Swap by Swap: A Minibinder against an Expressed Protein from Pelagomonadales

The target is an expressed protein from Pelagomonadales, which may be shown here as a single domain.
Target sequence: MYHLDDDNRYIMVMGVGPEGSDGNYTSFAPFQIPIEYDYDVLDLKHIIQAQLGFDPDDINLRCAGDFRPDESKMGPIFGRWFKEGWHMQASVYPKGWKSALEKWREENSK
Starting binder: SEEAAFDRLFDKAWETAKREELKDVPMTPKEERAMKKLSRREAKKAGLKSLRYLIWFIGNLIN

Co-folded model of the target and the binder:
């Protein structure tokens, strides 16, 4: 028996990837992926790896304002937003990320 | 021109991002000029053409 009223859920992936050989963060076009309530962050990292080639061990994801550990689940992270099908975003950051402002301040504090 | 259209879109995104994404990120005028210049360059490299994507990109880069 199928649930005819099941709604698909999607998450928008954007941000920056790990540094390339030129020392710059890897830019990418934002994209959506389908998600399930019980997907965890590691599942998202594997999908990102398939799409963009980023090693899951080289990135962190920020979801709903916080960086989330690999075992965090999409449903609990987003709560009502997941249930209601509202806009959801996962922001990709390289591990060891320092914001552009933080880097600039370090260079200009010498 | 396409360059002028991007610059107008970016400027709008920048002012919006300051209010929405960077409201808790105080910057001096010198820091702000540096961050705006960097953000414009990186957004252009990423090929972003959406106001909303630019706003989020700026926030993610700086915050």
């Amino acid at each position: 028996m199928y649930h005819l009223d099941d709604d698909n859920r999607y998450i928008m992936v954007m941000g920056v990837g790990p540094e390339g050989s030129d020392g710059n963060y890897t830019s990418f076009a934002p994209f959506q992926i389908p998600i399930e309530y019980d997907y965890d962050v590691l599942d998202l990292k594997h999908i990102i790896q398939a799409q963009l080639g980023f090693d899951p061990d080289d990135i962190n994801l920020r979801c709903a304002g916080d960086f989330r550990p690999d075992e965090s689940k999409m449903g609990p992270i987003f709560g009502r937003w997941f249930k209601e099908g509202w806009h959801m975003q996962a922001s990709v950051y390289p591990k060891g990320w320092k914001s552009a402002l933080e880097k600039w301040r370090e260079e200009n504090s010498k | 021109s396409e360059e002028a259209a991007f610059d107008r879109l970016f400027d709008k995104a920048w002012e919006t991002a300051k209010r929405e994404e960077l409201k808790d990120v105080p910057m001096t005028p010198k820091e702000e000029r540096a961050m705006k210049k960097l953000s414009r360059r990186e957004a252009k490299k990423a090929g972003l053409k959406s106001l909303r994507y630019l706003i989020w990109f700026i926030g993610n880069l700086i915050n």
Every structure and every verdict on binding below was computed from a modelled interface; none was measured in a laboratory.

1. The starting design was the first template. Round 1 put alanine in place of Val25, lysine in place of Glu31 and glutamate in place of Met35. The variant was predicted to bind far more weakly, so the template stayed. In the template, helix 2 carried Glu31, which formed a salt bridge with the target's Arg105, and Met35, which lay against target Ala100, Leu101 and Trp104. The variant could not be placed reliably, so its contacts are unknown. A likely reason is charge: lysine would repel Arg105, and glutamate would sit in largely nonpolar surroundings.

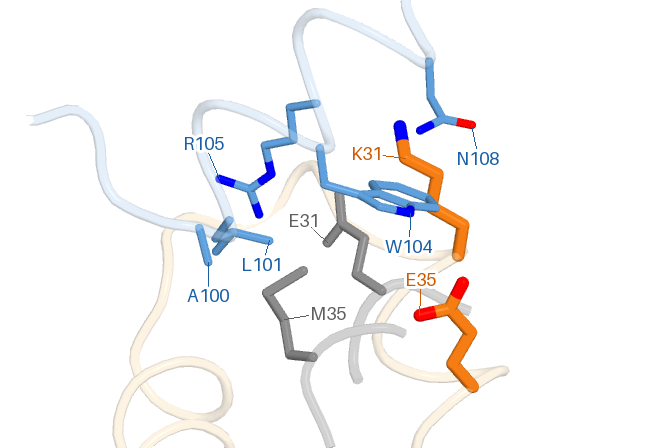
Lysine in place of Glu31 and glutamate in place of Met35, laid onto the earlier design's pose, near target Ala100, Leu101, Trp104, Arg105 and Asn108; old side chains are gray, new ones orange and the target's blue. The close-ups each come from a single predicted structure, whose polar contacts are dashed; the text follows the consensus of the predictions, so the two can differ.

2. Round 2 put histidine in place of Leu38 and phenylalanine in place of Tyr53. Predicted binding was about the same, and the template was kept. Residue 38, on helix 2, only grazed the target's Ala100 before and after. On helix 3, phenylalanine kept tyrosine's contacts with target Met12 and Pro30. The aromatic ring probably matters more here than the hydroxyl, which phenylalanine lacks.

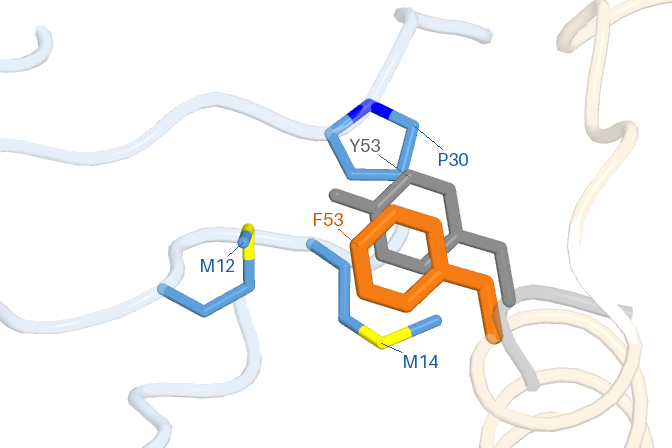
Phenylalanine in place of Tyr53, with target Met12, Met14 and Pro30.

3. Round 3 brought asparagine in place of Ala34, alanine in place of Met35 and methionine in place of Leu38. This variant was predicted to bind far more weakly and was dropped. Ala34 had rested against the target's Trp104, beside Met35 with its wider nonpolar contacts. No dependable pose emerged to show what replaced them. Alanine's smaller side chain probably gave up some of Met35's contact, but the three swaps cannot be separated.

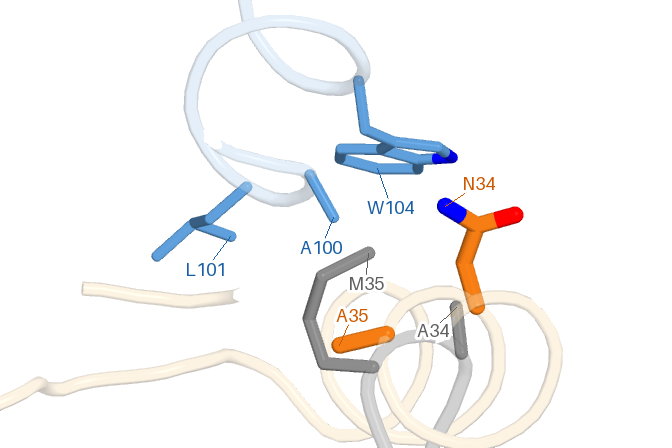
Asparagine in place of Ala34 and alanine in place of Met35, with target Ala100, Leu101 and Trp104.

4. Round 4 tried asparagine in place of Met27, arginine in place of Met35 and isoleucine in place of Leu61. The result was again predicted to bind far more weakly, leaving the template unchanged. Met27, in a loop, had touched the target's Leu101; Leu61, on helix 3, had met target Trp97 and Ala100. The model was too uncertain to show the new contacts. Polar asparagine and charged arginine probably suited these nonpolar neighbors poorly, while the part played by isoleucine is unclear.

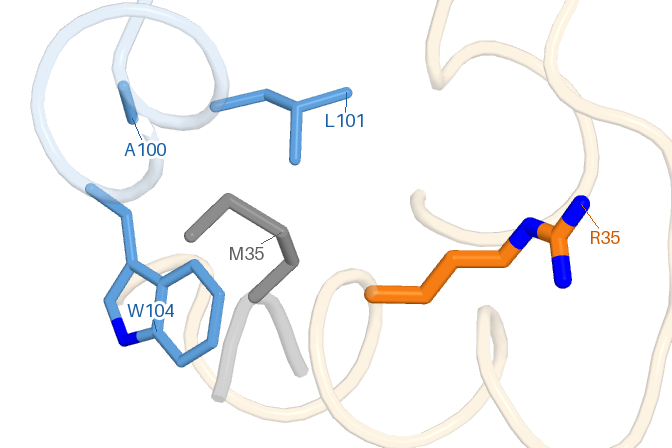
Arginine in place of Met35, laid onto the earlier design's pose, with target Ala100, Leu101 and Trp104.

5. In round 5, leucine took the place of Glu31, tyrosine that of Leu48 and leucine that of Ile62. Predicted binding was weaker, and the template held. Leu31 still touched target Leu101 and Trp104 but lost Arg105, as an uncharged side chain cannot form a salt bridge. Tyr48 kept the loop's contact with target Pro30 and added Met14, and Leu62 held on to Leu101. Elsewhere, the backbone hydrogen bond from Pro26 to Arg105 disappeared. The lost charge pairing may have outweighed the gains.

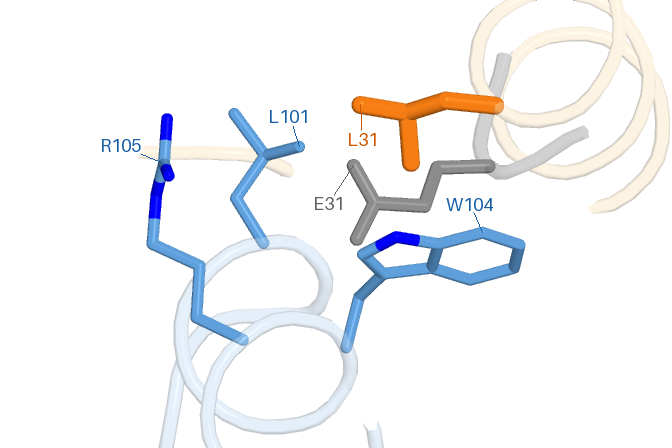
Leucine in place of Glu31, with target Leu101, Trp104 and Arg105.

6. Round 6 placed valine at Glu31, glutamate at Leu38 and methionine at Leu48. The prediction was far weaker binding, so nothing was carried forward. Valine, like leucine, cannot pair with the target's Arg105. Leu38 had little contact to lose, and Leu48 had rested on target Pro30. With no trustworthy pose for the variant, the damage cannot be divided among the three swaps.

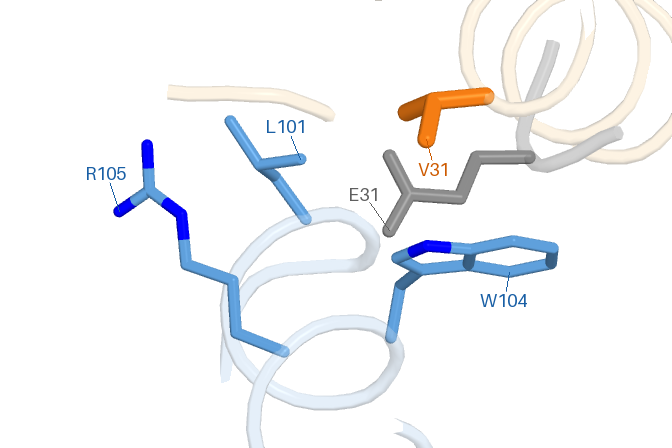
Valine in place of Glu31, with target Leu101, Trp104 and Arg105.

7. Round 7 combined glutamate in place of Lys30, aspartate in place of Tyr53 and glutamine in place of Asn63. It was predicted to bind about as well as the template, which stayed in place. On helix 2, Glu30 kept its predecessor's contact with target Trp104. Asp53 had only slight contact with target Met14 and Pro30, far less than tyrosine had made, while the binder's Arg52 gained contact with His87. Residue 63, near the end of the chain, stayed marginal. Gains and losses may have offset each other.

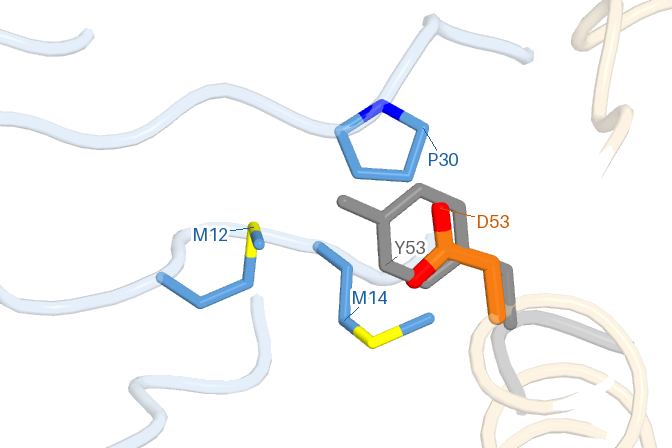
Aspartate in place of Tyr53, with target Met12, Met14 and Pro30.

8. Round 8 set tyrosine in place of Glu31 and valine in place of Leu61. The pair was predicted to bind far more weakly, and the template survived. Tyrosine is large and aromatic but carries no charge to pair with the target's Arg105. Valine is smaller than leucine and may have filled the space beside target Trp97 and Ala100 less well. The new arrangement could not be modelled with confidence.

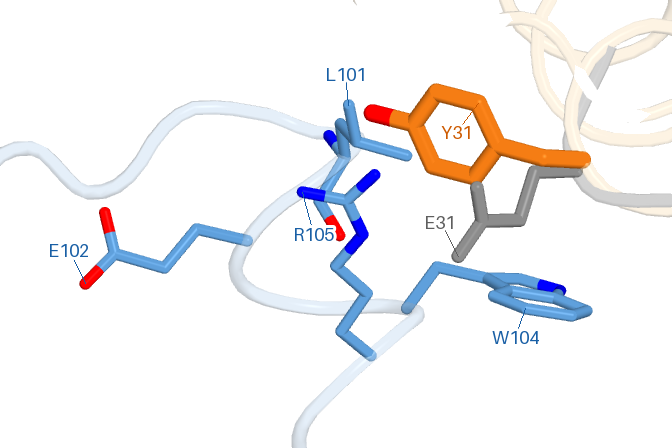
Tyrosine in place of Glu31, laid onto the earlier design's pose, with target Leu101, Glu102, Trp104 and Arg105.

9. Round 9 returned to glutamate in place of Lys30, now joined by methionine in place of Ala46. This variant was predicted to bind more tightly and became the new template. Glu30 again kept contact with target Trp104. Ala46, late in helix 2, had only brushed target Ser27, whereas Met46 reached Met14. The binder's Trp56 gave up His87 but gained contact with Ala90 and a hydrogen bond to Ser91. Methionine's longer nonpolar side chain probably helped, though the two swaps were not tested apart.

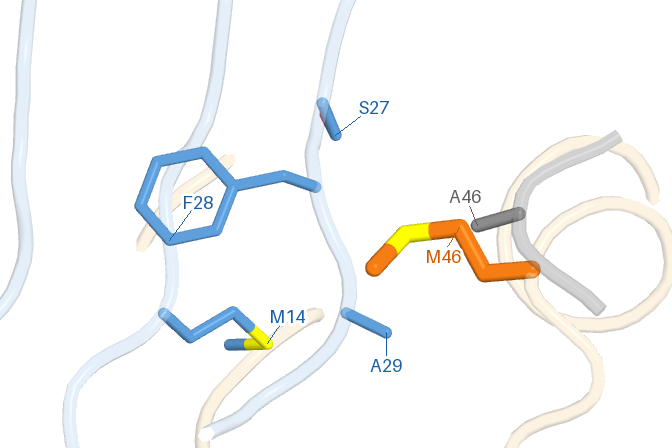
Methionine in place of Ala46, with target Met14, Ser27, Phe28 and Ala29.

10. Round 10 tested isoleucine in place of Val25 and alanine in place of Glu31. Predicted binding was far weaker, so the round 9 template remained. Val25 had scarcely met target Leu101, while Glu31 still held its salt bridge with Arg105. Alanine is short and uncharged, so losing that pairing is the likelier cause. The pose was too uncertain to confirm it.

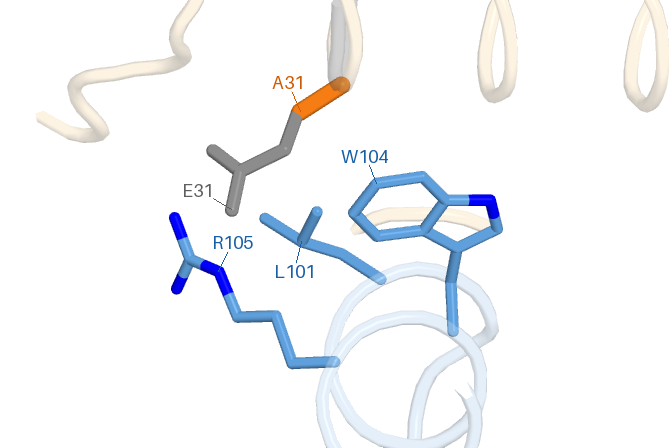
Alanine in place of Glu31, laid onto the earlier design's pose, with target Leu101, Trp104 and Arg105.

11. Round 11 put glutamine in place of Glu30, proline in place of Arg52 and serine in place of Asn63. The variant was predicted to bind more weakly and was not kept. Gln30 still touched target Trp104, and Ser63 preserved the backbone hydrogen bond to Arg62. Arg52, on helix 3, had hydrogen-bonded to target His87; proline made no lasting contact. That loss may explain the result, and proline can also disturb a helix.

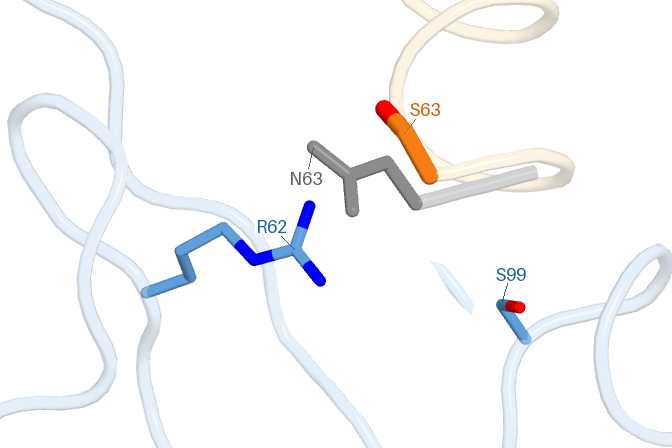
Serine in place of Asn63, with target Arg62 and Ser99.

12. Round 12 introduced lysine in place of Arg52, tyrosine in place of Phe57 and glutamine in place of Asn60, all on helix 3. It was predicted to bind far more tightly and became the template. Lys52 only skimmed target His87, losing arginine's hydrogen bond, while Tyr57 kept the contact with Met14. Gln60 retained hydrogen bonds to Ser91 and Tyr93 and added contact with Met14 and Ser91, giving up Val16. Glutamine's extra length may have helped, but no single swap can claim the gain.

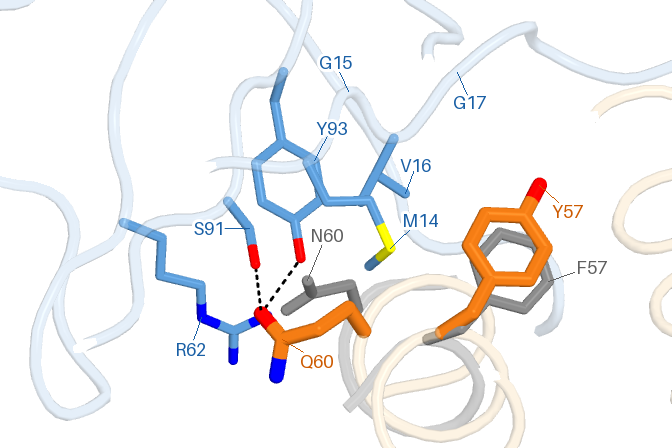
Tyrosine in place of Phe57 and glutamine in place of Asn60, with target Met14, Gly15, Val16, Gly17, Arg62, Ser91 and Tyr93.

13. Round 13 enlarged two helix 2 positions, with leucine in place of Ala34 and phenylalanine in place of Met35. Predicted binding was far weaker, and the template stood. Both newcomers kept their predecessors' target contacts, yet the whole binder shifted. Glu30 lost Trp104, Glu31 lost its contact with Arg105, and Met46 lost Met14. The added bulk may have forced the shift.

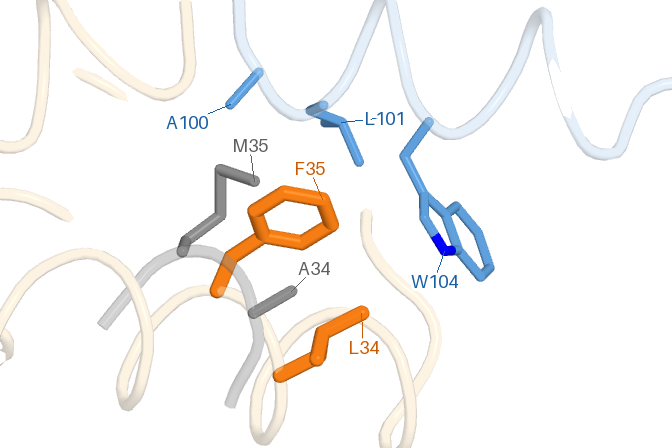
Leucine in place of Ala34 and phenylalanine in place of Met35, with target Ala100, Leu101 and Trp104.

14. Round 14 put glutamine in place of Glu31, asparagine in place of Ala34 and glutamine in place of Tyr53. The outcome was far weaker predicted binding, with no change of template. Glutamine is close to glutamate in size but neutral, so it cannot keep the salt bridge with target Arg105. Asparagine also brought polarity to Trp104. No clear pose was available to weigh these against the loss of Tyr53's ring.

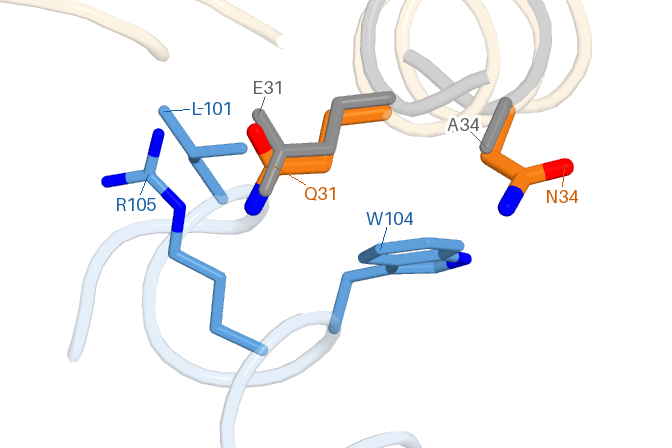
Glutamine in place of Glu31 and asparagine in place of Ala34, laid onto the earlier design's pose, with target Leu101, Trp104 and Arg105.

15. Round 15 exchanged Met35 for tyrosine and Leu61 for threonine. The variant was predicted to bind far more weakly, so the template continued. Leu61 now touched target Val16 as well as Trp97 and Ala100. Threonine is smaller and more polar, probably a poorer match for that nonpolar group. Tyrosine at 35 may have contributed too, but the model could not settle on a pose.

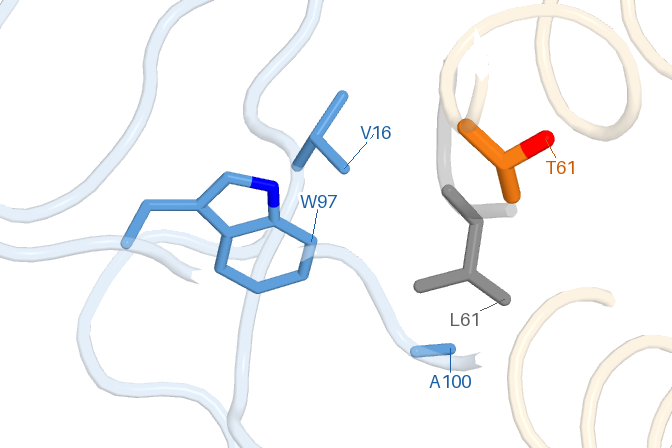
Threonine in place of Leu61, laid onto the earlier design's pose, with target Val16, Trp97 and Ala100.

16. Round 16 set tyrosine in place of Glu31 and leucine in place of Gln60. Predicted binding was far weaker, and neither swap was retained. Tyr31 still touched target Leu101 and Trp104, but not Arg105. Leu60 met Gly15, Ser91 and Tyr93 and kept its backbone hydrogen bond to Tyr93, yet its nonpolar side chain could not replace glutamine's hydrogen bonds. Both losses plausibly mattered.

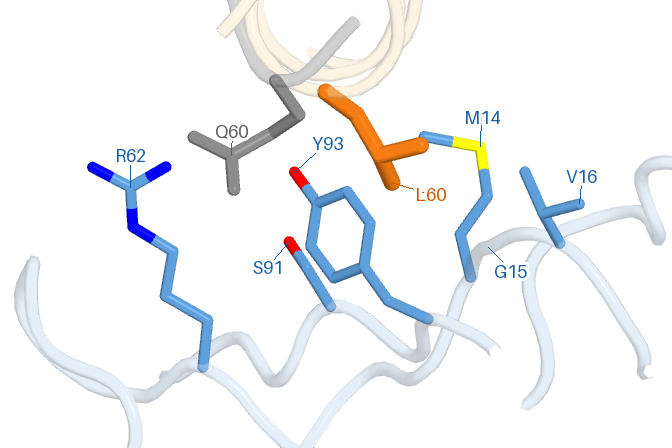
Leucine in place of Gln60, with target Met14, Gly15, Val16, Arg62, Ser91 and Tyr93.

17. Round 17 reversed two earlier changes, with alanine in place of Met46 and asparagine in place of Gln60. It was predicted to bind far more weakly, and the template was unchanged. Met46 had rested against target Met14 and Phe28, where alanine made only glancing contact. Asn60 kept Tyr93 but lost Ser91, and Trp56 lost Met12, Val13 and Pro30. Both shorter side chains probably covered less of the target.

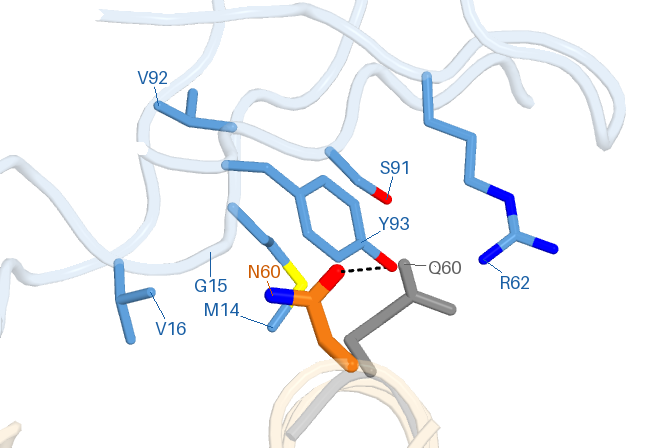
Asparagine in place of Gln60, with target Met14, Gly15, Val16, Arg62, Ser91, Val92 and Tyr93.

18. Round 18 placed glutamine at Glu30, tyrosine at Glu42 and tyrosine at Lys52. The prediction was far weaker binding, and the template endured. Gln30 kept target Trp104, and Tyr52 even gained contact with Met14 and a hydrogen bond to His87. Tyr42 lost glutamate's faint contacts, Met46 lost Met14, and Trp56 lost Met12 and Val13. These mixed changes do not clearly explain so large a drop.

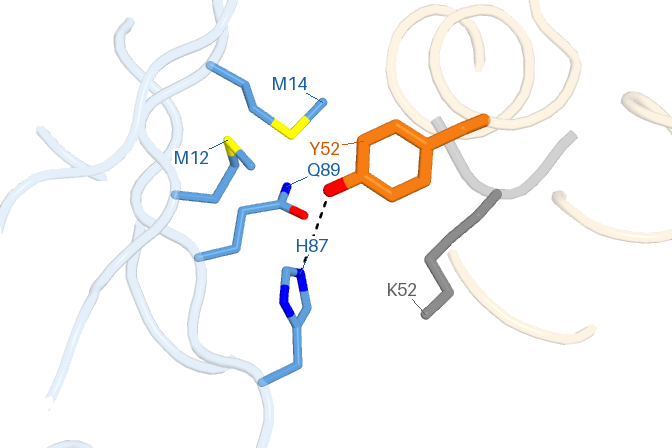
Tyrosine in place of Lys52, with target Met12, Met14, His87 and Gln89.

19. Round 19 combined asparagine in place of Gln60 with histidine in place of Leu61. It was predicted to bind far more weakly, and the template stayed as it was. Asn60 hydrogen-bonded to target Arg62 and Tyr93 but lost Ser91. His61 kept only the backbone hydrogen bond to Ala100, without leucine's side-chain contacts. Histidine's greater polarity probably suited Val16, Trp97 and Ala100 less well.

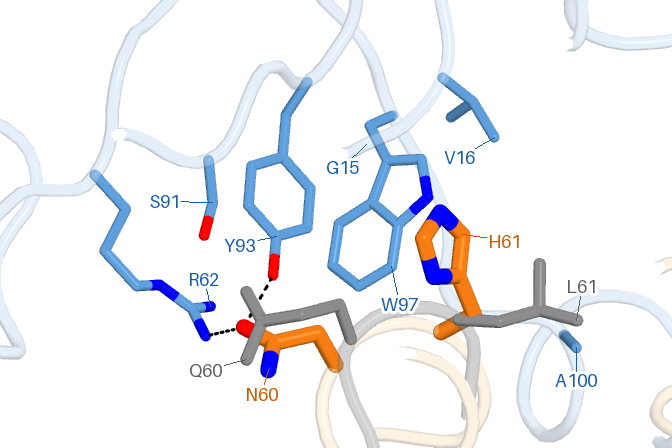
Asparagine in place of Gln60 and histidine in place of Leu61, with target Gly15, Val16, Arg62, Ser91, Tyr93, Trp97 and Ala100.

The best design overall was the variant from round 12, predicted to bind far more tightly than the start. It differs by glutamate at 30, methionine at 46, lysine at 52, tyrosine at 57 and glutamine at 60.
Final binder: SEEAAFDRLFDKAWETAKREELKDVPMTPEEERAMKKLSRREAKKMGLKSLKYLIWYIGQLIN

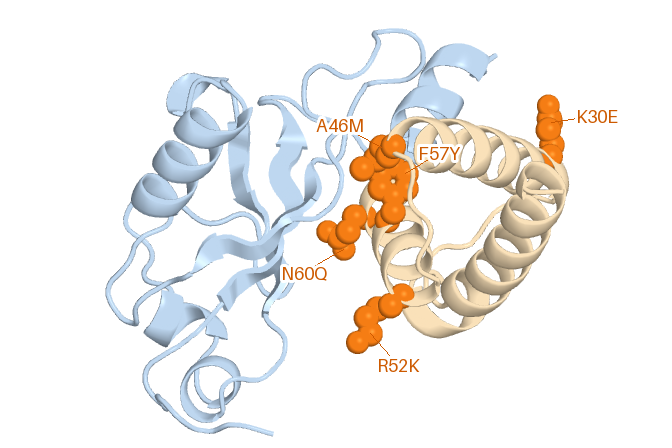
The whole final complex, with the target pale blue, the binder pale orange and the side chains that differ from the start as orange spheres.

What this target wants from a binder

The predictions favor a nonpolar helix 2 face with one well-placed negative charge. Glu31 should stay to pair with the target's Arg105: all six replacements tried there came in weaker variants, though always with other swaps. Met35 is best kept against Ala100, Leu101 and Trp104, since smaller, charged and aromatic substitutes all appeared in far weaker variants. Ala34 is best left small and nonpolar. Position 30 is more forgiving, and glutamate is acceptable there.

Further along, a long nonpolar side chain at 46 is favored, with methionine reaching Met14 and Phe28. On helix 3, leucine at 61 suits Val16, Trp97 and Ala100, and glutamine at 60 suits Ser91 and Tyr93; every departure from either in the final template fared far worse, again in combination. Trp56 was never changed, but its broad contacts argue for keeping it. Position 53 tolerated phenylalanine and even aspartate, so tyrosine is not strictly required. At 52, lysine is favored, while proline and tyrosine are best avoided.

Above all, avoid losing the charge at 31, adding bulk at 34 and 35 together, or placing polar groups where Met35 and Leu61 sit. Because nearly every lesson comes from combined swaps, single swaps would be the natural next test.